Q: The target is a coenzyme Q-binding protein COQ10 START domain-containing protein from Hyphomicrobiales: MPSNVFRFDESWDIPEATPQEVWEVLSDAELLPLWWGDVYKEVVPLDRKGKGVVGSRAKARARGALPYELNFIVEAAELEPGRLVVVKTFGDFDGLWRAELSPSGTGTHVKLIWQVTVLRPILKLLAPILRHAFAWNHRWTTPRGEAGLRRYLAQKNGRAA

The starting design is a 63-residue minibinder: NSPLAGLSNDELDELLDLLREIADFFIEAAKEHGGAKADEARYIIGFLLATIAEVEYILKQRQ

Computed backbone of the complex, before any changes:
């Protein structure tokens, strides 16, 4: 793996929803502030293609554990209903976020890969140092996403039932 | 012998500001957390402070 590329693997368990229900949330970037609001502060669509459409883009403003806000574009790169969401990000970092969904009892298991490429020359020289800071930030953001998604889907499914 | 020596003074100043802000974050995190998490923060702080010292040394030599 190149020294300017960072990869994080994680899994979530979402007992509150089926793979299709989880997919419908994950494929809609505009929902991020509603379930992952600890991280995603604002998401604004850049086109009118709608949710669940490959190539749709939105601008995101986010903040992790570190005291800096990040601004980037998210683009739906691959979508397979009930099974796969792949999002590309462009901006302060180029990134890839991949979620593979599978049934787990009556719920969903989500296999996550987050890969970021640091392109700015000054940040590339810091890659070995920043590896630890990215890992800290990942460990901070990811449990909050899992908890938020579970809460959101529990509320949505209770309301829908 | 440092890859940092190839950076301009402006680039080193920007880097220094960034490194200091990240270090301040982890200094506060080490106070806020205990145990293994505080130990991890201190490890990160040590690495950042060493890098800051290297940047400062390079800038001083260029004066």
């Amino acid at each position: 793996m190149p020294s300017n590329v960072f990869r994080f693997d994680e899994s979530w368990d979402i007992p509150e929803a089926t793979p299709q229900e989880v997919w419908e949330v994950l494929s809609d970037a505009e929902l991020l502030p509603l379930w992952w609001g600890d991280v995603y502060k604002e998401v604004v669509p850049l086109d009118r293609k709608g949710k669940g459409v490959v190539g749709s883009r939105a601008k995101a403003r986010a903040r992790g554990a570190l005291p800096y806000e990040l601004n980037f574009i998210v683009e739906a790169a691959e979508l397979e209903p009930g099974r796969l969401v792949v999002v590309k990000t462009f901006g302060d970092f180029d990134g890839l976020w991949r979620a593979e969904l599978s049934p787990s009892g009556t719920g969903t298991h989500v296999k996550l890969i987050w890969q970021v490429t640091v392109l700015r020359p000054i940040l590339k020289l810091l890659a070995p140092i920043l590896r630890h800071a990215f890992a800290w930030n990942h460990r901070w953001t990811t449990p909050r996403g899992e908890a938020g998604l579970r809460r959101y889907l529990a509320q949505k499914n209770g309301r829908a039932a | 012998n440092s890859p940092l020596a190839g950076l301009s003074n402006d680039e080193l100043d920007e880097l220094l500001d960034l490194l200091r802000e990240i270090a301040d974050f982890f200094i506060e995190a080490a106070k806020e957390h205990g145990g293994a998490k505080a130990d991890e923060a201190r490890y990160i702080i040590g690495f950042l402070l060493a890098t800051i010292a290297e940047v400062e040394y390079i800038l001083k030599q260029r004066q």

Where do the two meet?

A: The binder's second and third helices lie against a largely hydrophobic site. It includes a helical stretch of the target, from Ile122 to Arg139, and a target loop around Leu66 and Pro67. All structures and outcomes here are computed, with nothing measured in a lab.

Q: Is the binder predicted to bind better with methionine in place of Phe47 and threonine in place of Leu48?

A: Yes, far better, and this becomes the working design. In the third helix, Phe47 rests on target Pro128 and Ile129, whereas the flexible methionine reaches Ile129 and His132. Leu48 also lies against target Ile129, which the smaller threonine only grazes. Elsewhere, binder Glu14 gains contact with target Ile122, and binder Ile22 with target Ile129. Less bulk may let the helices settle, though this variant cannot divide the credit between its edits.

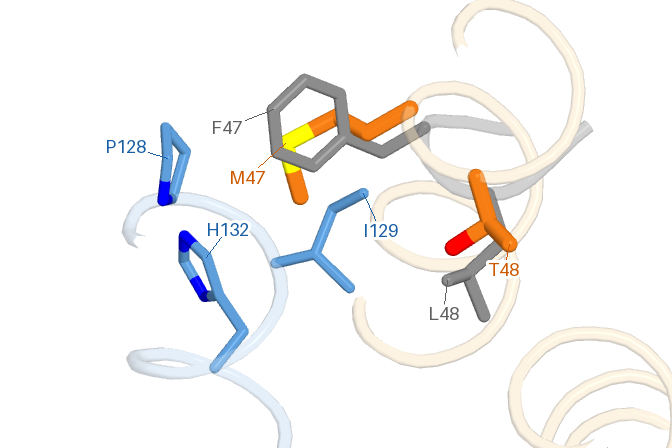
Methionine and threonine in place of Phe47 and Leu48, with old side chains gray, new ones orange, and target Pro128, Ile129 and His132 blue. In every panel, a dashed line is a polar contact in that particular model; only those that persist from model to model count as bonds in the text.

Q: Is the variant with leucine in place of Phe26 and glycine in place of Ala41 a stronger or weaker binder?

A: Far weaker, by prediction. Phe26, in the second helix, spans target Leu66, Ala133 and Trp136, and Ala41 meets the same tryptophan from the third. The variant has no reliable placement on the target. Both edits remove hydrophobic surface, and glycine can loosen a helix, so either could contribute.

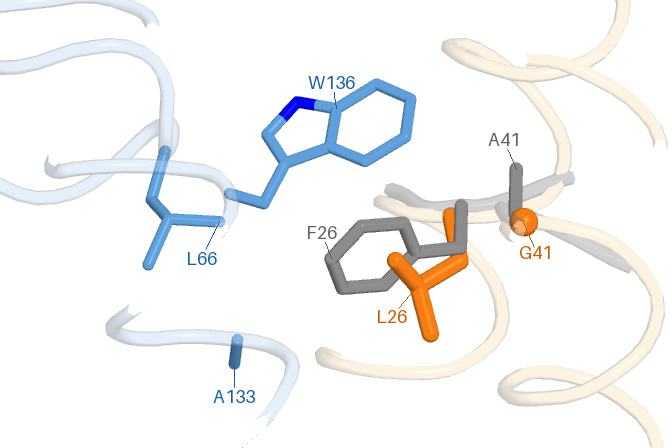
Leucine and glycine in place of Phe26 and Ala41, laid onto the earlier design's pose beside target Leu66, Ala133 and Trp136.

Q: Would tyrosine in place of Met47, with leucine in place of Thr48, be preferred for engaging the target?

A: No, the working design is predicted to bind far better. Tyrosine hydrogen-bonds to the target's Leu125 backbone and touches Pro128 and Ile129, but leaves His132. Leucine restores packing against target Ile129, and binder Leu18 picks up target Tyr68. However, binder Leu7 loses target Leu125, and binder Glu14 loses both target Ile122 and a salt bridge to Arg120. The local gains seem to cost fit elsewhere.

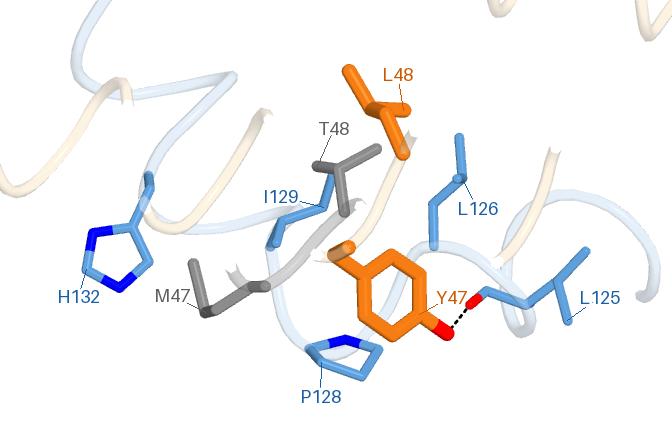
Tyrosine and leucine in place of Met47 and Thr48, with target Leu125, Leu126, Pro128, Ile129 and His132.

Q: Does arginine in place of Met47 strengthen the binder's hold?

A: No, predicted binding gets weaker. Arginine touches target Pro128 instead of Ile129 and His132, while binder Glu14 and Phe26 lose target Ile122 and Leu66, respectively. A charged tip probably suits this mostly nonpolar patch poorly.

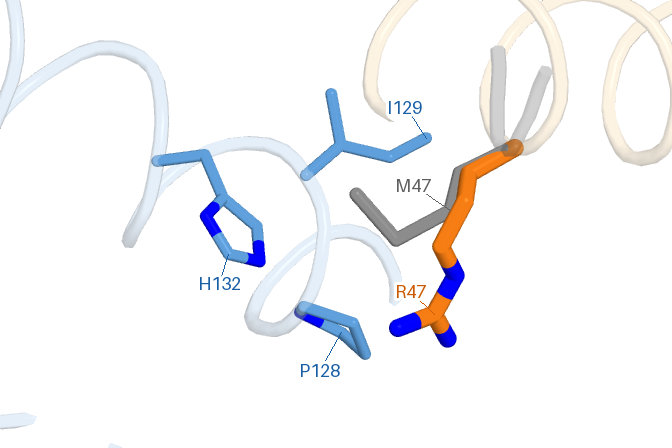
Arginine in place of Met47, beside target Pro128, Ile129 and His132.

Q: Does the binder bind better with valine in place of Phe26?

A: No, the prediction is far worse. Phenylalanine bridges target Leu66, Ala133 and Trp136, but with valine no dependable bound arrangement emerges. This edit alone is enough, plausibly because a short, branched side chain cannot reach from the target's loop to its helix.

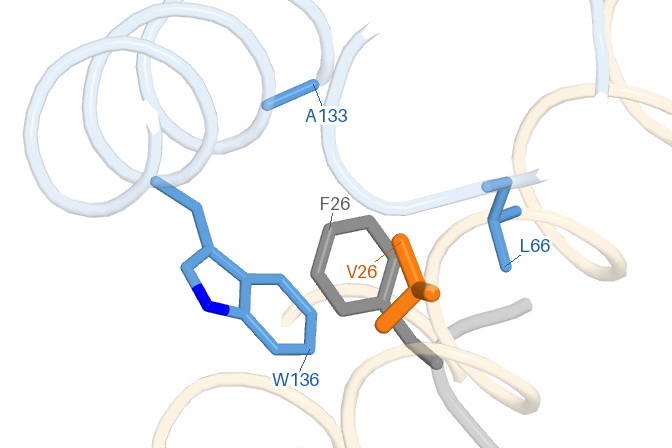
Valine in place of Phe26, with target Leu66, Ala133 and Trp136.

Q: With isoleucine in place of Phe26 and tryptophan in place of Met47, is the variant stronger or weaker?

A: It is expected to be far weaker. Its position is too uncertain to say what replaces Phe26's bridge or Met47's contacts with target Ile129 and His132. Losing the ring at 26 may suffice, as with valine, so tryptophan's own effect is unknown.

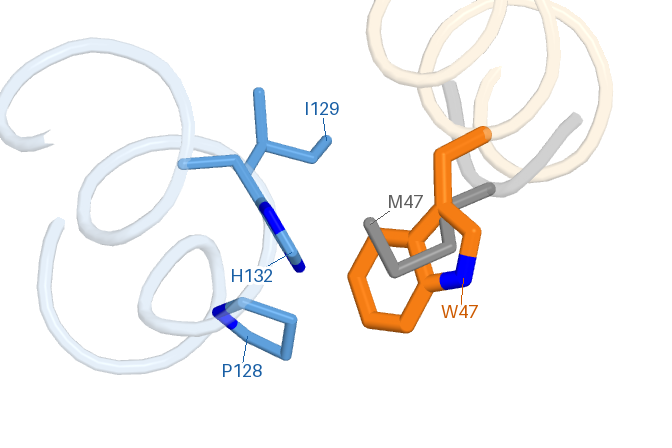
Tryptophan in place of Met47, near target Pro128, Ile129 and His132.

Q: Would leucine in place of Thr48, on its own, be preferred?

A: No, the working design binds better in the predictions. Leucine presses against target Ile129, which threonine hardly reaches, but binder Ile22 loses its contact with that residue. Extra bulk here may keep the neighbouring helix from seating well.

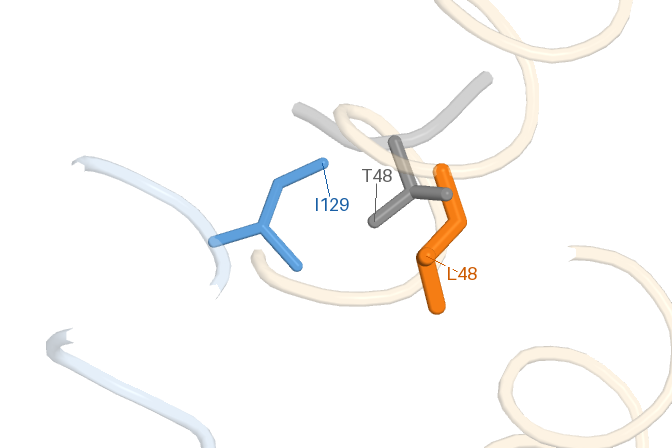
Leucine in place of Thr48, beside target Ile129.

Q: Does glutamate in place of Leu18 strengthen the hold on the target?

A: No, modelled binding weakens. This second-helix leucine lightly brushes target Leu123 and Leu126, whereas glutamate just grazes target Tyr68. Binder Glu14 also loses target Ile122. Even a lightly engaged position may be a poor home for charge when its surroundings are hydrophobic.

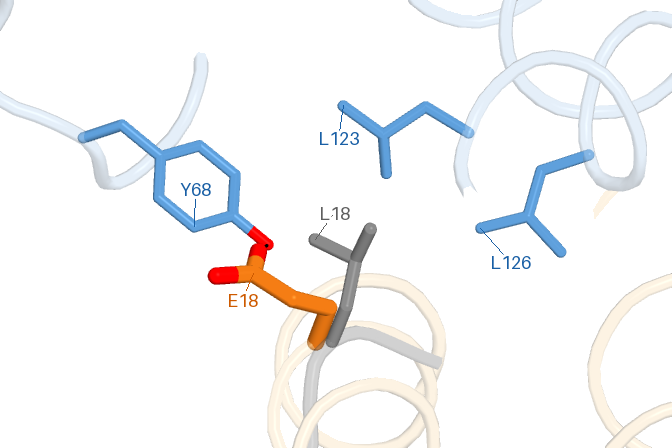
Glutamate in place of Leu18, with target Tyr68, Leu123 and Leu126.

Q: Is binding better with valine in place of Leu15?

A: No, it is predicted to be about the same, so Leu15 stays. Both side chains reach target Ile122 and Leu126 from the second helix, although binder Phe26 loses target Leu66 in the variant. A smaller hydrophobic residue appears adequate here.

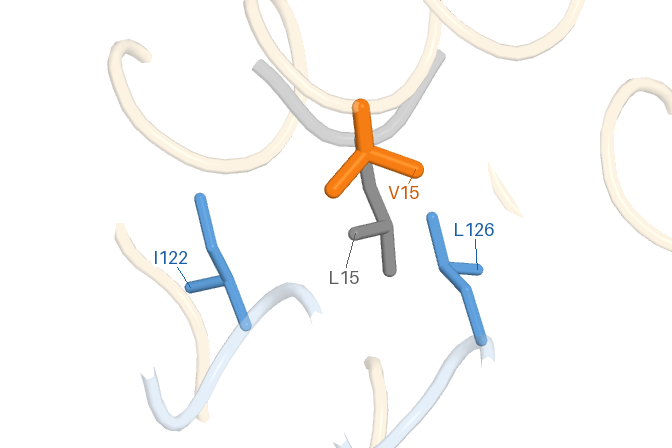
Valine in place of Leu15, beside target Ile122 and Leu126.

Q: Does proline in place of Glu21 make a stronger or weaker binder?

A: A stronger one, by prediction, and the edit joins the working design. Glu21 has no consistent target contact, while proline lies against target Tyr68. Binder Leu18 and Ile22 now meet that ring too, and the Leu18 backbone hydrogen-bonds to the tyrosine. Proline usually disrupts helices because it lacks an amide hydrogen. Here in the second helix, that may free a carbonyl in the preceding turn to bond with the target.

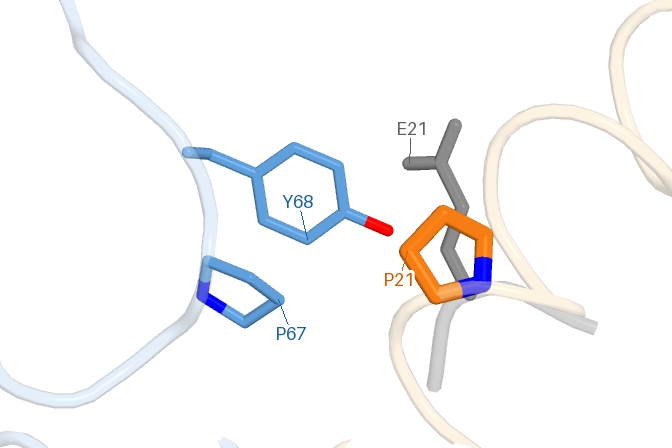
Proline in place of Glu21, with target Pro67 and Tyr68.

Q: Would the variant with valine in place of Phe25 be preferred over that design?

A: No, the working design is expected to bind better. From the second helix, Phe25 covers target Ala65, Leu66, Pro67 and Trp136. Valine keeps only Leu66 and Pro67, apparently too short to join the loop to the tryptophan.

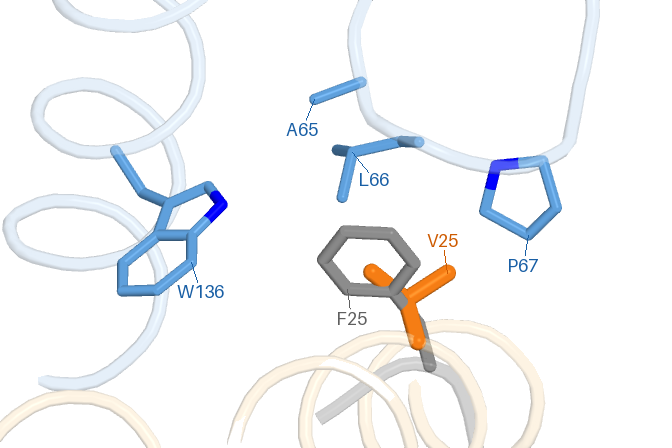
Valine in place of Phe25, with target Ala65, Leu66, Pro67 and Trp136.

Q: Do valine in place of Glu11 and phenylalanine in place of Met47 strengthen the hold?

A: No, computed binding gets far weaker. At position 11 in the second helix, valine keeps glutamate's contact with target Ile122, though binder Glu14 loses its own. Met47 now touches target Pro128, Ile129 and His132, and phenylalanine misses the histidine. That echoes tyrosine and arginine, but neither edit is isolated here.

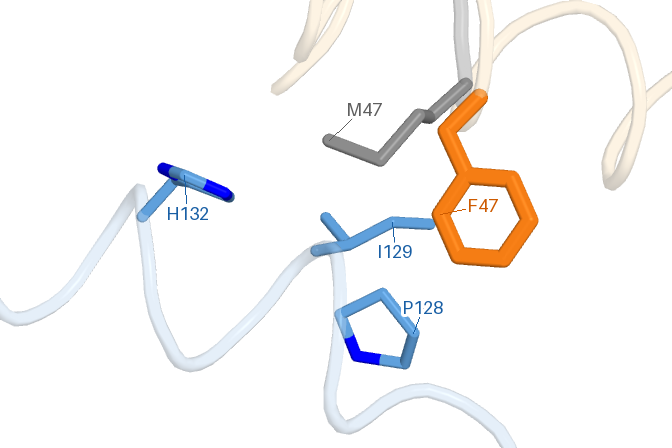
Phenylalanine in place of Met47, beside target Pro128, Ile129 and His132.

Q: Does the binder do better with methionine in place of Glu11 and leucine in place of Ala41?

A: No, it is predicted to bind far worse. Methionine only skims target Ile122, where glutamate rests against it. Leucine still meets target Trp136, but binder Ala29 no longer does. Crowding around the tryptophan is plausible, although either edit could be responsible.

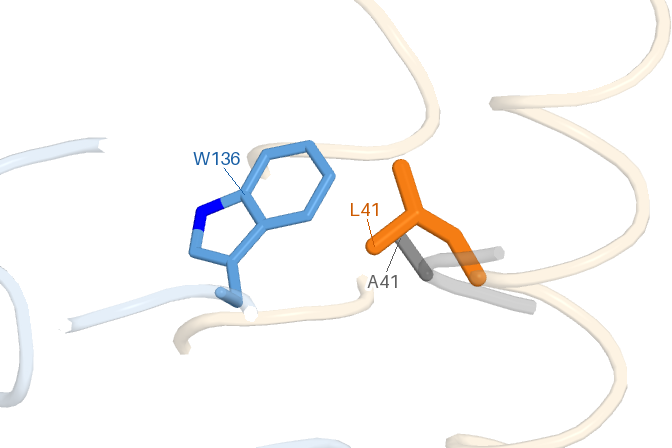
Leucine in place of Ala41, beside target Trp136.

Q: Is the variant with glycine in place of Met47 stronger or weaker?

A: Weaker, as modelled. Methionine's contacts with target Pro128, Ile129 and His132 shrink to a faint touch on Ile129. Binder Pro3 gains target Leu125, but that apparently cannot make up for the missing side chain.

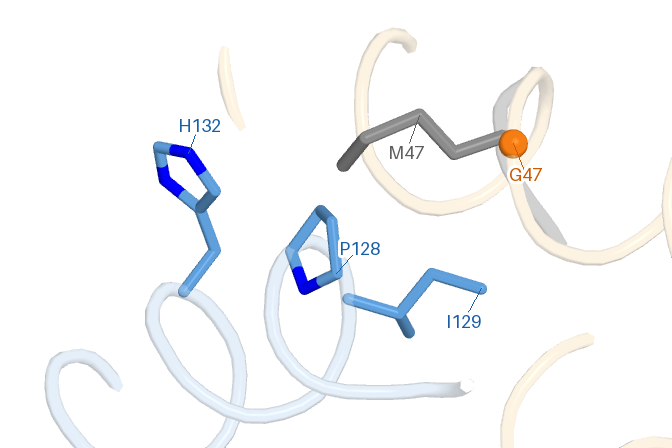
Glycine in place of Met47, with target Pro128, Ile129 and His132.

Q: Would isoleucine in place of Leu18, with leucine in place of Ile22, be preferred?

A: Yes, it is predicted to bind better, and both edits enter the working design. Position 18 keeps its backbone hydrogen bond to target Tyr68 but stops packing against it, while position 22 stays in contact. Binder Pro21 shifts from target Tyr68 to Pro67. Changed branching may refine the second helix's fit, but the contacts do not clearly explain the gain.

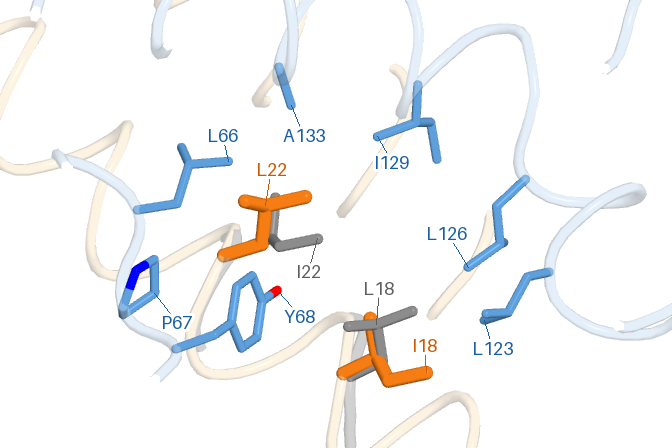
Isoleucine and leucine in place of Leu18 and Ile22, with target residues including Pro67, Tyr68, Leu126 and Ile129.

Q: Do glutamine in place of Leu7 and tryptophan in place of Phe25 strengthen binding?

A: No, predicted binding weakens. Leu7, in a binder loop, touches target Ile122 and Leu125, and polar glutamine keeps only Leu125. Tryptophan retains phenylalanine's contacts and adds a hydrogen bond to the target's Ala65 backbone. Lost hydrophobic contact may outweigh that bond, or the larger ring may carry its own cost.

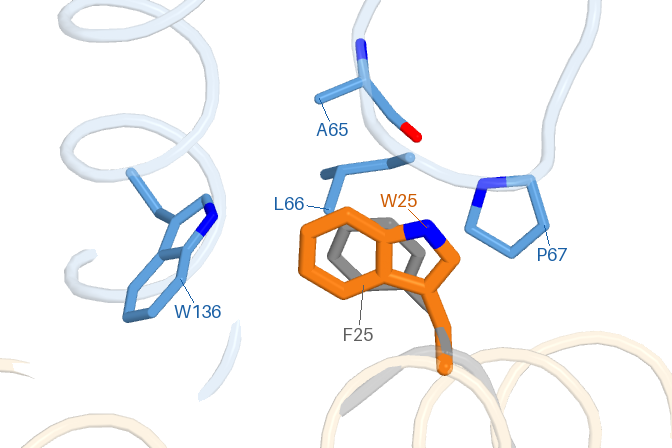
Tryptophan in place of Phe25, with target Ala65, Leu66, Pro67 and Trp136.

Q: Which design ranks highest overall?

A: The one carrying Ile18, Pro21, Leu22, Met47 and Thr48, predicted to bind far better than the start, with a confidently modelled interface: NSPLAGLSNDELDELLDILRPLADFFIEAAKEHGGAKADEARYIIGMTLATIAEVEYILKQRQ

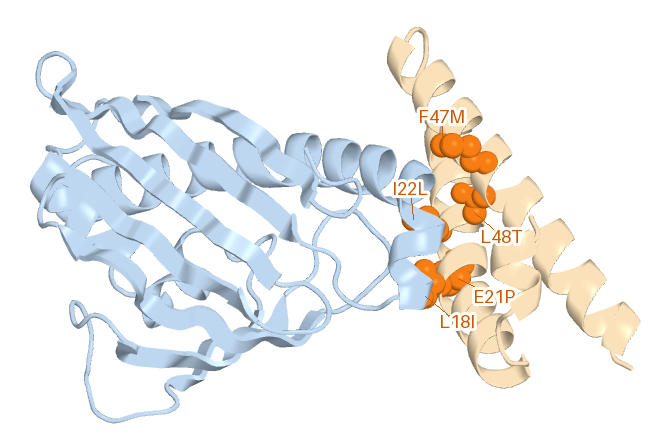
The whole final complex, with the target pale blue, the binder pale orange, and side chains that differ from the start as orange spheres.

Q: What does this target want from a binder?

A: The predictions favor a closely fitted hydrophobic face. Binder Phe25 and Phe26 link the target's loop to its Trp136, which the small binder residues Ala29 and Ala41 also touch. Flexible methionine is favored at 47, the only residue tried there that is seen to reach target His132, with threonine rather than leucine beside it. Binder Pro21, Leu22 and the Ile18 backbone engage target Pro67 and Tyr68. Aliphatic side chains at binder positions 7, 15 and 19 cover target Ile122, Leu125 and Leu126, with valine tolerated at 15. At the edges, binder Glu14 and Glu40 form salt bridges to target Arg120 and Arg139, though no edit tests them directly.

The predictions disfavor small aliphatic replacements at 25 and especially 26, glutamate at 18, and arginine or glycine at 47. Aromatic rings at 47, bulk at 41 and a polar residue at 7 also look unfavorable, but that evidence comes only from paired edits.